# Mutating a nanobody against an Rrf2 family regulator

The target was an Rrf2 family transcriptional regulator, or possibly one domain of it, from an unclassified member of Candidatus Omnitrophota. The site was a mostly helical surface where lysines and a few acidic residues accompanied a hydrophobic patch.

Target sequence: MKLSRKGEYALKALLALTVVYDERTLSLREISRQDKIPYKFLEQIMMLLKKTGFVQSAKGKYGGYALSRPPKKITLGEIIRAVEGPLSPIGTVEEIKKRIQSEEQHSGLYCTLLDVRNAIAEILDKKTLADVSKKSQDFSCFKSSHQMYYI

Starting nanobody: QVQLVESGGGLVQAGGSLRLSCAASGNILSVKVMGWYRQTPGSQRELVATIGGDGNSYAGNTNYVDSVKGRFTISGDNAKNTVYLQMSSLKPEDTAVYYCNLLQFDRDSPETYEYWGQGTQVTVSS

This is the structural model for those sequences.
Amino acid sequence: MKLSRKGEYALKALLALTVVYDERTLSLREISRQDKIPYKFLEQIMMLLKKTGFVQSAKGKYGGYALSRPPKKITLGEIIRAVEGPLSPIGTVEEIKKRIQSEEQHSGLYCTLLDVRNAIAEILDKKTLADVSKKSQDFSCFKSSHQMYYI
Amino acid sequence: QVQLVESGGGLVQAGGSLRLSCAASGNILSVKVMGWYRQTPGSQRELVATIGGDGNSYAGNTNYVDSVKGRFTISGDNAKNTVYLQMSSLKPEDTAVYYCNLLQFDRDSPETYEYWGQGTQVTVSS
Repeated sequence: MKLSRKGEYALKALLALTVVYDERTLSLREISRQDKIPYKFLEQIMMLLKKTGFVQSAKGKYGGYALSRPPKKITLGEIIRAVEGPLSPIGTVEEIKKRIQSEEQHSGLYCTLLDVRNAIAEILDKKTLADVSKKSQDFSCFKSSHQMYYI
Repeated sequence: QVQLVESGGGLVQAGGSLRLSCAASGNILSVKVMGWYRQTPGSQRELVATIGGDGNSYAGNTNYVDSVKGRFTISGDNAKNTVYLQMSSLKPEDTAVYYCNLLQFDRDSPETYEYWGQGTQVTVSS
């Protein structure tokens, strides 16, 4: 699974709105400038995010955007599914299970791929916009890990 | 090159039910959002319900306007590129033209493609 440019920009835009949640709105221009997201991408991403219920626009000529739900209740998994589709590159959970049953000689492979998909989902469905925003403020990812490894 | 064909509108008494269908044909991309909007004369179109991703219904993939939560259910059938709006406990204020909408795009470019159906009238009488 590879995060697309739109997926990354969508997450960045939503994190910008997380920072100001319940205090004020941000315009497309503000988000584009602050997070270095090309304006055309951002305009289209916000249309998607509004249709899928992650953001709402403020009324009036000085409008802007805000999260439509608390950042503590918006998971990375639901955002990525909205922008990228299923979390598994080989299909839905149901399609993988069907292959396990129909291709017995390859069941070990598909069970392993299902385990990978489930591990990804467990991480992404338990991490919220609030959690990600807190890590950035605390720098905890960098401060708690002096070990580096290549994956 | 995408066409949306709506069906299922009509006249119904308050408290009744209707099921709207929208079949999409043509160049349908894998990342898309489909849904239903409604409009009364003199007003802007209002989002009613959307279903995102690959058109499958799962947690976090649907969005509803508050006034229809608990009464309307959006669902999809990927094999037919079709979405449905099951409308129950209909009220006179649900009277509107209902439009199917599809938004799809390439994840790595700014290009998006939005399509609308011609609309179907739903009229709820008391």

Every structure and binding effect described here was computed, not measured. Residues are numbered sequentially along each chain, without an antibody numbering scheme. All mutations were in the nanobody, and each design was built on and compared with the reference, the best design up to that point.

## Design 1

Gly52Trp/Asn101Ser greatly improved predicted binding. In CDR2, Gly52 had made no lasting contact, whereas tryptophan lay against target Thr52 and Ala82. In CDR3, Ser101 gave up the asparagine's hydrogen bond to target Lys51, while the Arg107 backbone gained one to target Ser4. Burial of the broad indole ring probably drove the gain, although neither mutation was tested alone. This design became the reference.

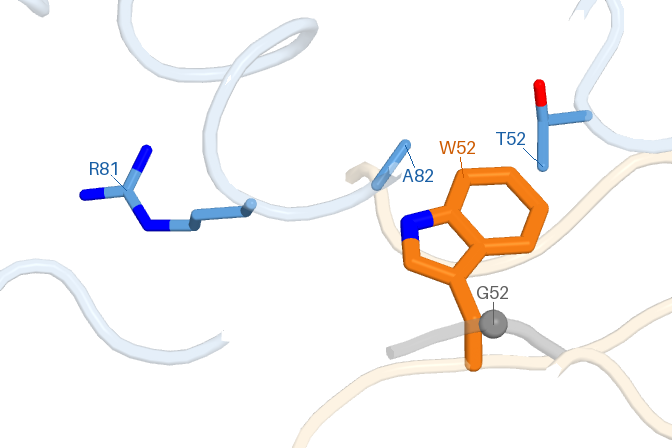
Gly52Trp beside target Thr52, Arg81 and Ala82, with the old residue gray, the new one orange and the target blue. Throughout, dashed lines are the polar contacts of just the one model drawn; a bond that most other predictions lack is treated as absent in the text.

## Design 2

Thr50Asp/Arg107Leu was predicted to be strongly deleterious. Thr50 had hydrogen-bonded to the backbone of target Lys51, and Arg107 had combined a salt bridge to target Glu84 with hydrogen bonds to target Lys2 and Ser4. The variant could not be placed reliably, but leucine cannot form a salt bridge, and aspartate may have been a poor partner for the target backbone.

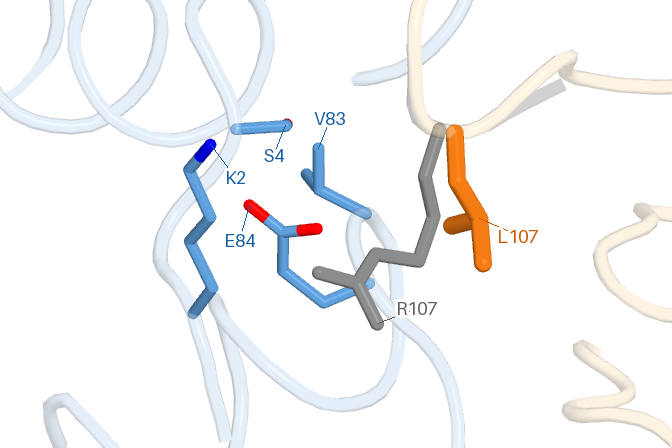
Arg107Leu overlaid on the reference pose, near target Lys2, Ser4 and Glu84.

## Design 3

With Trp52Asn/Pro110Trp, predicted binding was sharply reduced. Trp52 had covered target Thr52 and Ala82, and Pro110 had rested on target Phe41. No dependable complex emerged. Asparagine presumably offered too little nonpolar surface, while tryptophan in place of the compact proline may have crowded or reshaped CDR3.

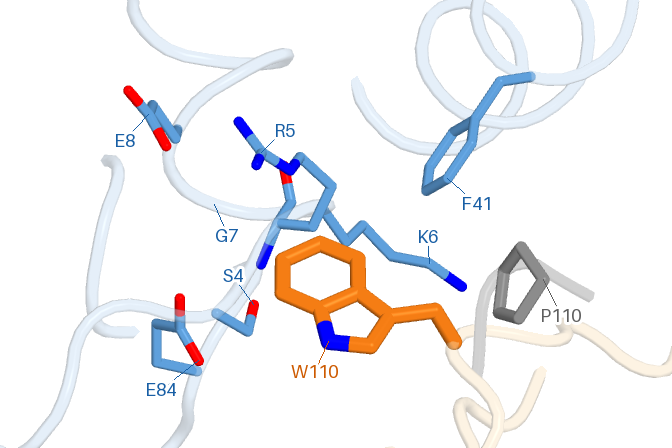
Pro110Trp overlaid on the reference pose, near target Arg5, Lys6 and Phe41.

## Design 4

Leu103Arg/Pro110Met greatly reduced predicted binding and left the pose uncertain. Leu103 had sat against target Leu48 and Lys51, so arginine would have brought positive charge to a hydrophobic contact beside a lysine. Methionine also replaced the rigid ring touching target Phe41 with a flexible chain, and either change could have contributed.

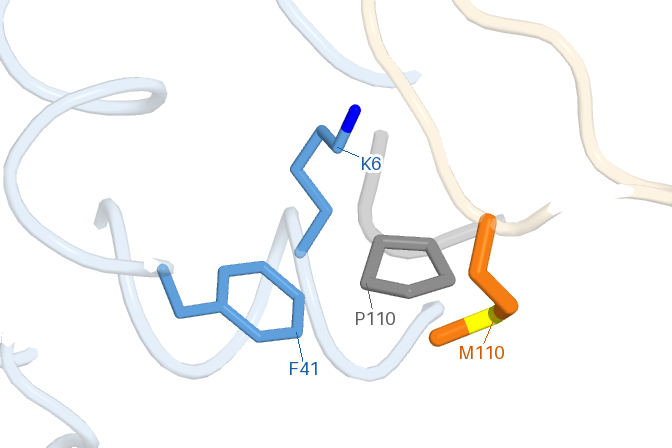
Pro110Met overlaid on the reference pose, beside target Lys6 and Phe41.

## Design 5

Arg107Tyr/Glu111Asp was predicted to be deleterious. Tyr107 still touched target Ser4 but lost the arginine's hydrogen bonds and its salt bridge to target Glu84. Asp111 exchanged a backbone hydrogen bond to target Lys6 for a salt bridge to target Lys40. The new ion pair apparently did not repay these losses.

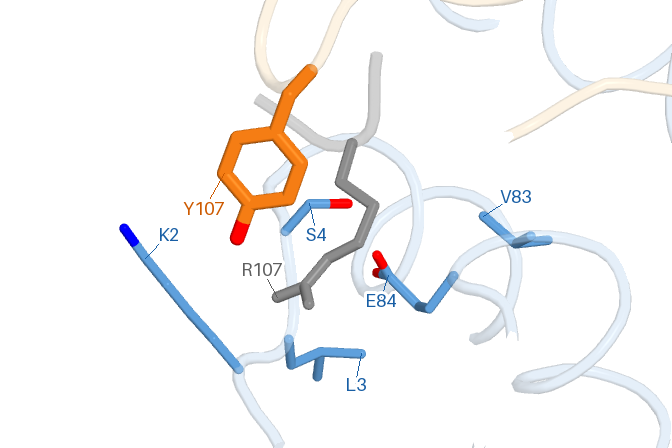
Arg107Tyr near target Lys2, Ser4 and Glu84.

## Design 6

Asp54His/Glu114Trp left predicted binding much reduced. Asp54 had touched target Thr92, and Glu114 had formed a salt bridge with target Lys51. The new contacts could not be established, but removing two carboxylates plausibly weakened attraction to this lysine-rich site.

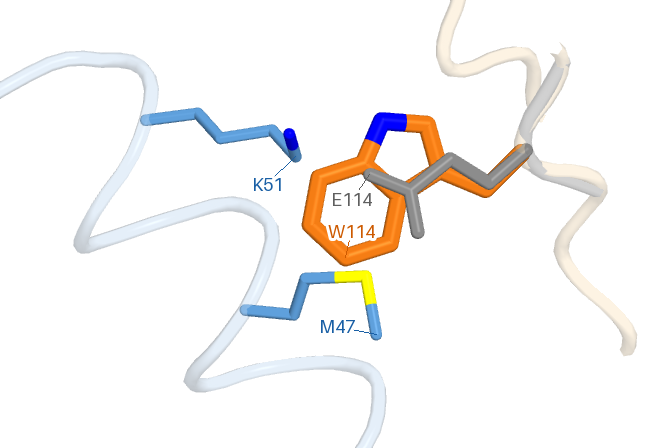
Glu114Trp overlaid on the reference pose, beside target Met47 and Lys51.

## Design 7

The pair Glu111Thr/Glu114Trp was predicted to be highly deleterious, and gave no trustworthy pose. Glu111 had bonded to target Lys6 through its backbone, which threonine could in principle also do, whereas tryptophan could not replace the charge facing target Lys51. Its presence in two poor designs cast suspicion on Glu114Trp without isolating its effect.

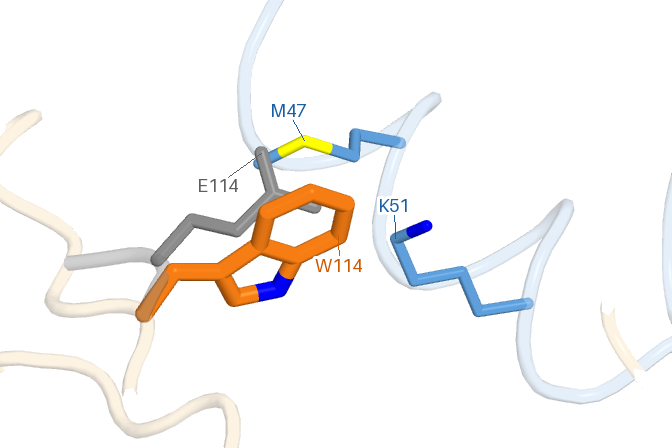
Glu114Trp with target Met47 and Lys51.

## Design 8

Leu103Asn/Arg107Glu/Thr112Ser severely reduced predicted binding. The original residues had met target Leu48 and Lys51, Glu84, and Gln44, respectively. Although the variant's placement was unresolved, Glu107 would probably have repelled target Glu84, and the other two mutations removed nonpolar surface.

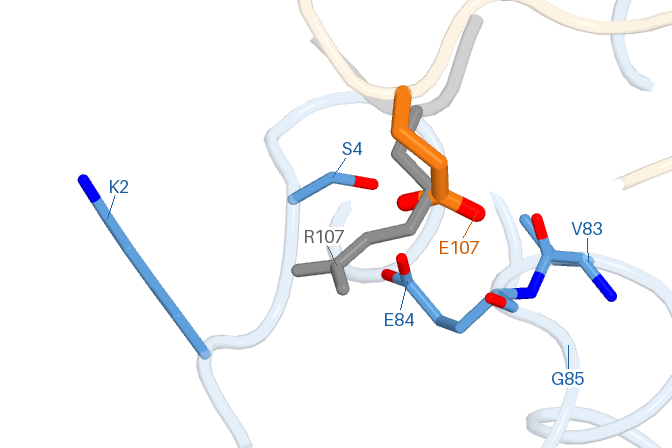
Arg107Glu overlaid on the reference pose, near target Lys2, Ser4 and Glu84.

## Design 9

Leu103Thr/Phe105Tyr was predicted to be roughly neutral. The shorter Thr103 kept contact with target Lys51 but not Leu48. Tyr105 retained the phenylalanine's packing against target Lys6 and Leu48, lost target Val83, and hydrogen-bonded to the backbone of target Ala82. Thr112 also reached target Met47. Gains and losses seemed to cancel, and design 1 remained the reference.

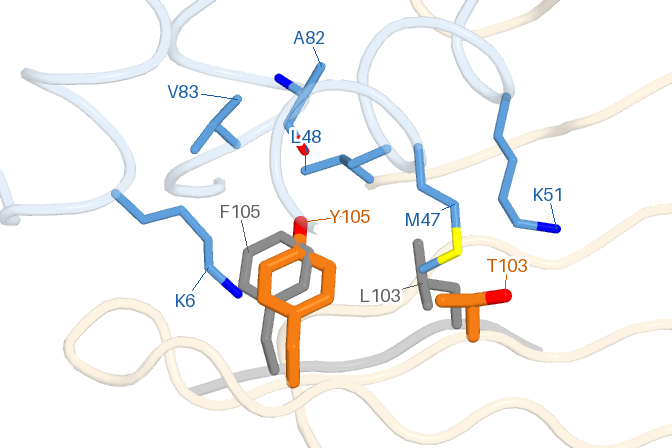
Leu103Thr/Phe105Tyr among target Lys6, Leu48, Lys51, Ala82 and Val83.

## Design 10

For Trp52Leu/Asp54Ile/Thr112Gly, predicted binding was greatly reduced, with no reliable complex. Leucine may have covered target Thr52 and Ala82 less fully than tryptophan had. Isoleucine removed a charge beside target Thr92, and glycine deleted the side chain that had leaned on target Gln44.

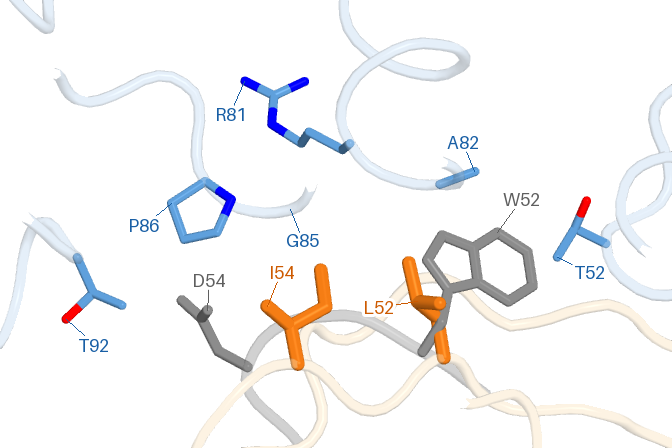
Trp52Leu/Asp54Ile near target Thr52, Ala82 and Thr92.

## Design 11

Arg107Lys/Thr112Asn improved predicted binding. Lys107 preserved the salt bridge to target Glu84 and traded a hydrogen bond to the backbone of target Lys2 for bonds to the backbones of target Lys6 and Glu84. Where Thr112 had simply touched target Gln44, Asn112 also hydrogen-bonded to its side chain and backbone, bonded to target Lys6 and contacted target Met47.

An amide can both donate and accept hydrogen bonds, which may have suited these polar neighbors, while lysine kept the charge that leucine, tyrosine and glutamate had lacked. Both mutations entered the reference.

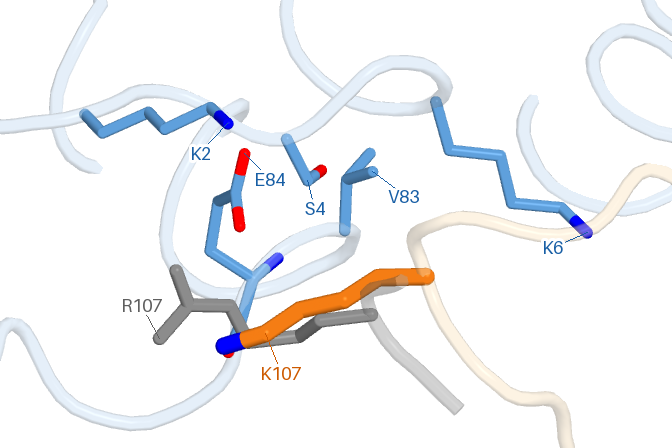
Arg107Lys near target Ser4, Lys6 and Glu84.

## Design 12

Leu103Gly/Ser109Ile was predicted to be strongly deleterious. Leu103 had nestled against target Met47, Leu48 and Lys51, and the Ser109 backbone had bonded to target Lys6. The pose was too uncertain to interpret, but glycine probably left a gap at the hydrophobic patch, and the branched isoleucine may have distorted the loop.

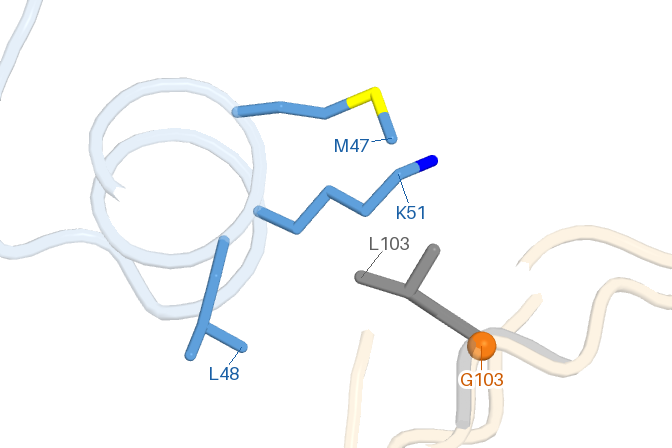
Leu103Gly overlaid on the reference pose, beside target Met47, Leu48 and Lys51.

## Design 13

Ser57Thr/Ser101Asn/Asp106Pro was predicted to be beneficial. Position 57 made no persistent contact before or after. Restoring Asn101 recovered the hydrogen bond to target Lys51 that serine had lacked, and Pro106 accepted a backbone hydrogen bond from target Lys6, which Asp106 had only grazed.

Nanobody Val31, Val33 and Phe105 gained packing against target Val83, Leu48 and Ile45, respectively, while Lys107 and Asp108 lost hydrogen bonds to the target segment from Ser4 to Lys6. Proline may have stiffened CDR3 in a favorable shape, but its contribution was not isolated. This design became the reference.

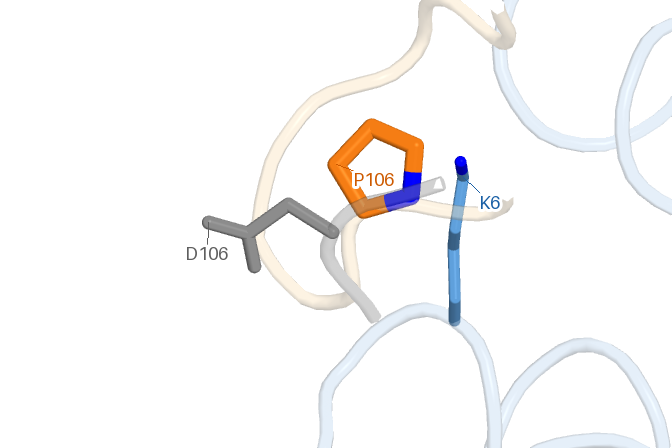
Asp106Pro beside target Lys6.

## Design 14

Asn101Trp/Phe105Tyr/Pro110Trp reduced predicted binding by a wide margin. Trp101 touched target Lys51 without the former hydrogen bond. Tyr105 bonded to the backbone of target Ala82 but lost target Lys6 and Ile45, and Trp110 kept target Phe41 but lost Lys40. Packing also shifted elsewhere, with nanobody Val33 and Leu47 each losing a contact. Since Tyr105 had appeared in a neutral design, the two bulky tryptophans were the likelier cause.

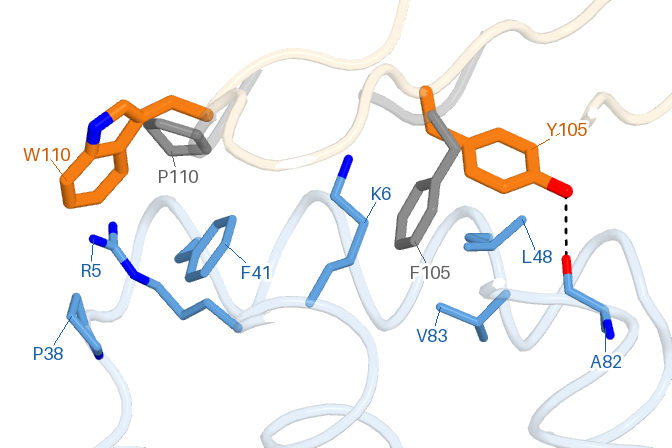
Phe105Tyr/Pro110Trp among target Lys6, Phe41, Leu48 and Ala82.

## Design 15

With Asn56Gly/Tyr58Asn, predicted binding was essentially unchanged. Asn56 had brushed target Glu94 and Tyr58 had lain against target Arg81, whereas neither replacement held a contact. These CDR2 interactions apparently contributed little, and the mutations were not kept.

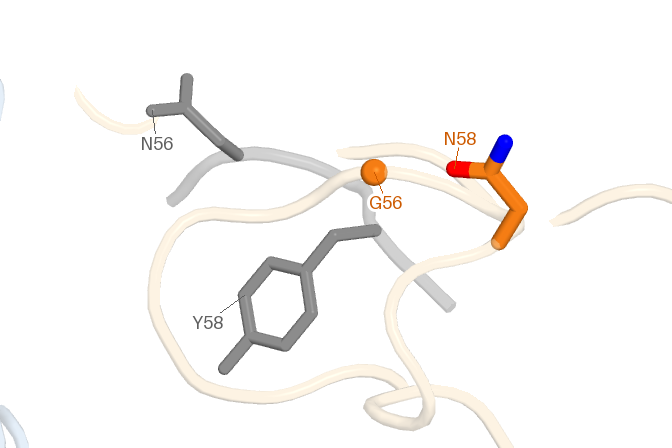
Asn56Gly/Tyr58Asn, with the reference overlaid on the new pose and no target residue near enough to draw.

## What the predictions favor

Design 13 was the best overall, with predicted binding greatly improved over the start and a confidently modelled interface. It carried Gly52Trp/Ser57Thr/Asp106Pro/Arg107Lys/Thr112Asn.

Final nanobody: QVQLVESGGGLVQAGGSLRLSCAASGNILSVKVMGWYRQTPGSQRELVATIWGDGNTYAGNTNYVDSVKGRFTISGDNAKNTVYLQMSSLKPEDTAVYYCNLLQFPKDSPENYEYWGQGTQVTVSS

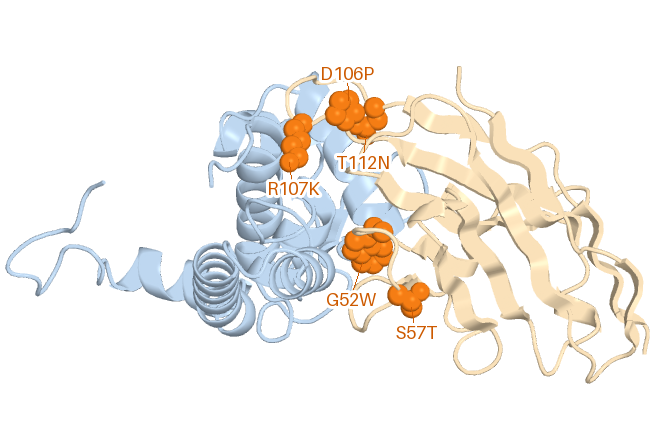
The final complex, with the target pale blue, the nanobody pale orange and side chains that differ from the start as orange spheres.

The predictions favor a binder that covers the hydrophobic surface, with a large aromatic at position 52 against target Thr52 and Ala82, and nonpolar residues such as Leu103 and Phe105 around target Leu48. They also favor complementary polar groups: a cation at 107 for target Glu84, Glu114 and Asn101 for target Lys51, and an amide at 112 for target Gln44 and Lys6. Prolines at 106 and 110 appear to suit a CDR3 whose backbone engages target Lys6, while positions 56 and 58 seem more tolerant.

The changes to avoid are shrinking Trp52, removing the charge at 107 or 114, placing glycine, asparagine or arginine at 103, and adding bulk at 101 or 110. Because mutations were always tested in combination, each of these preferences remains an inference.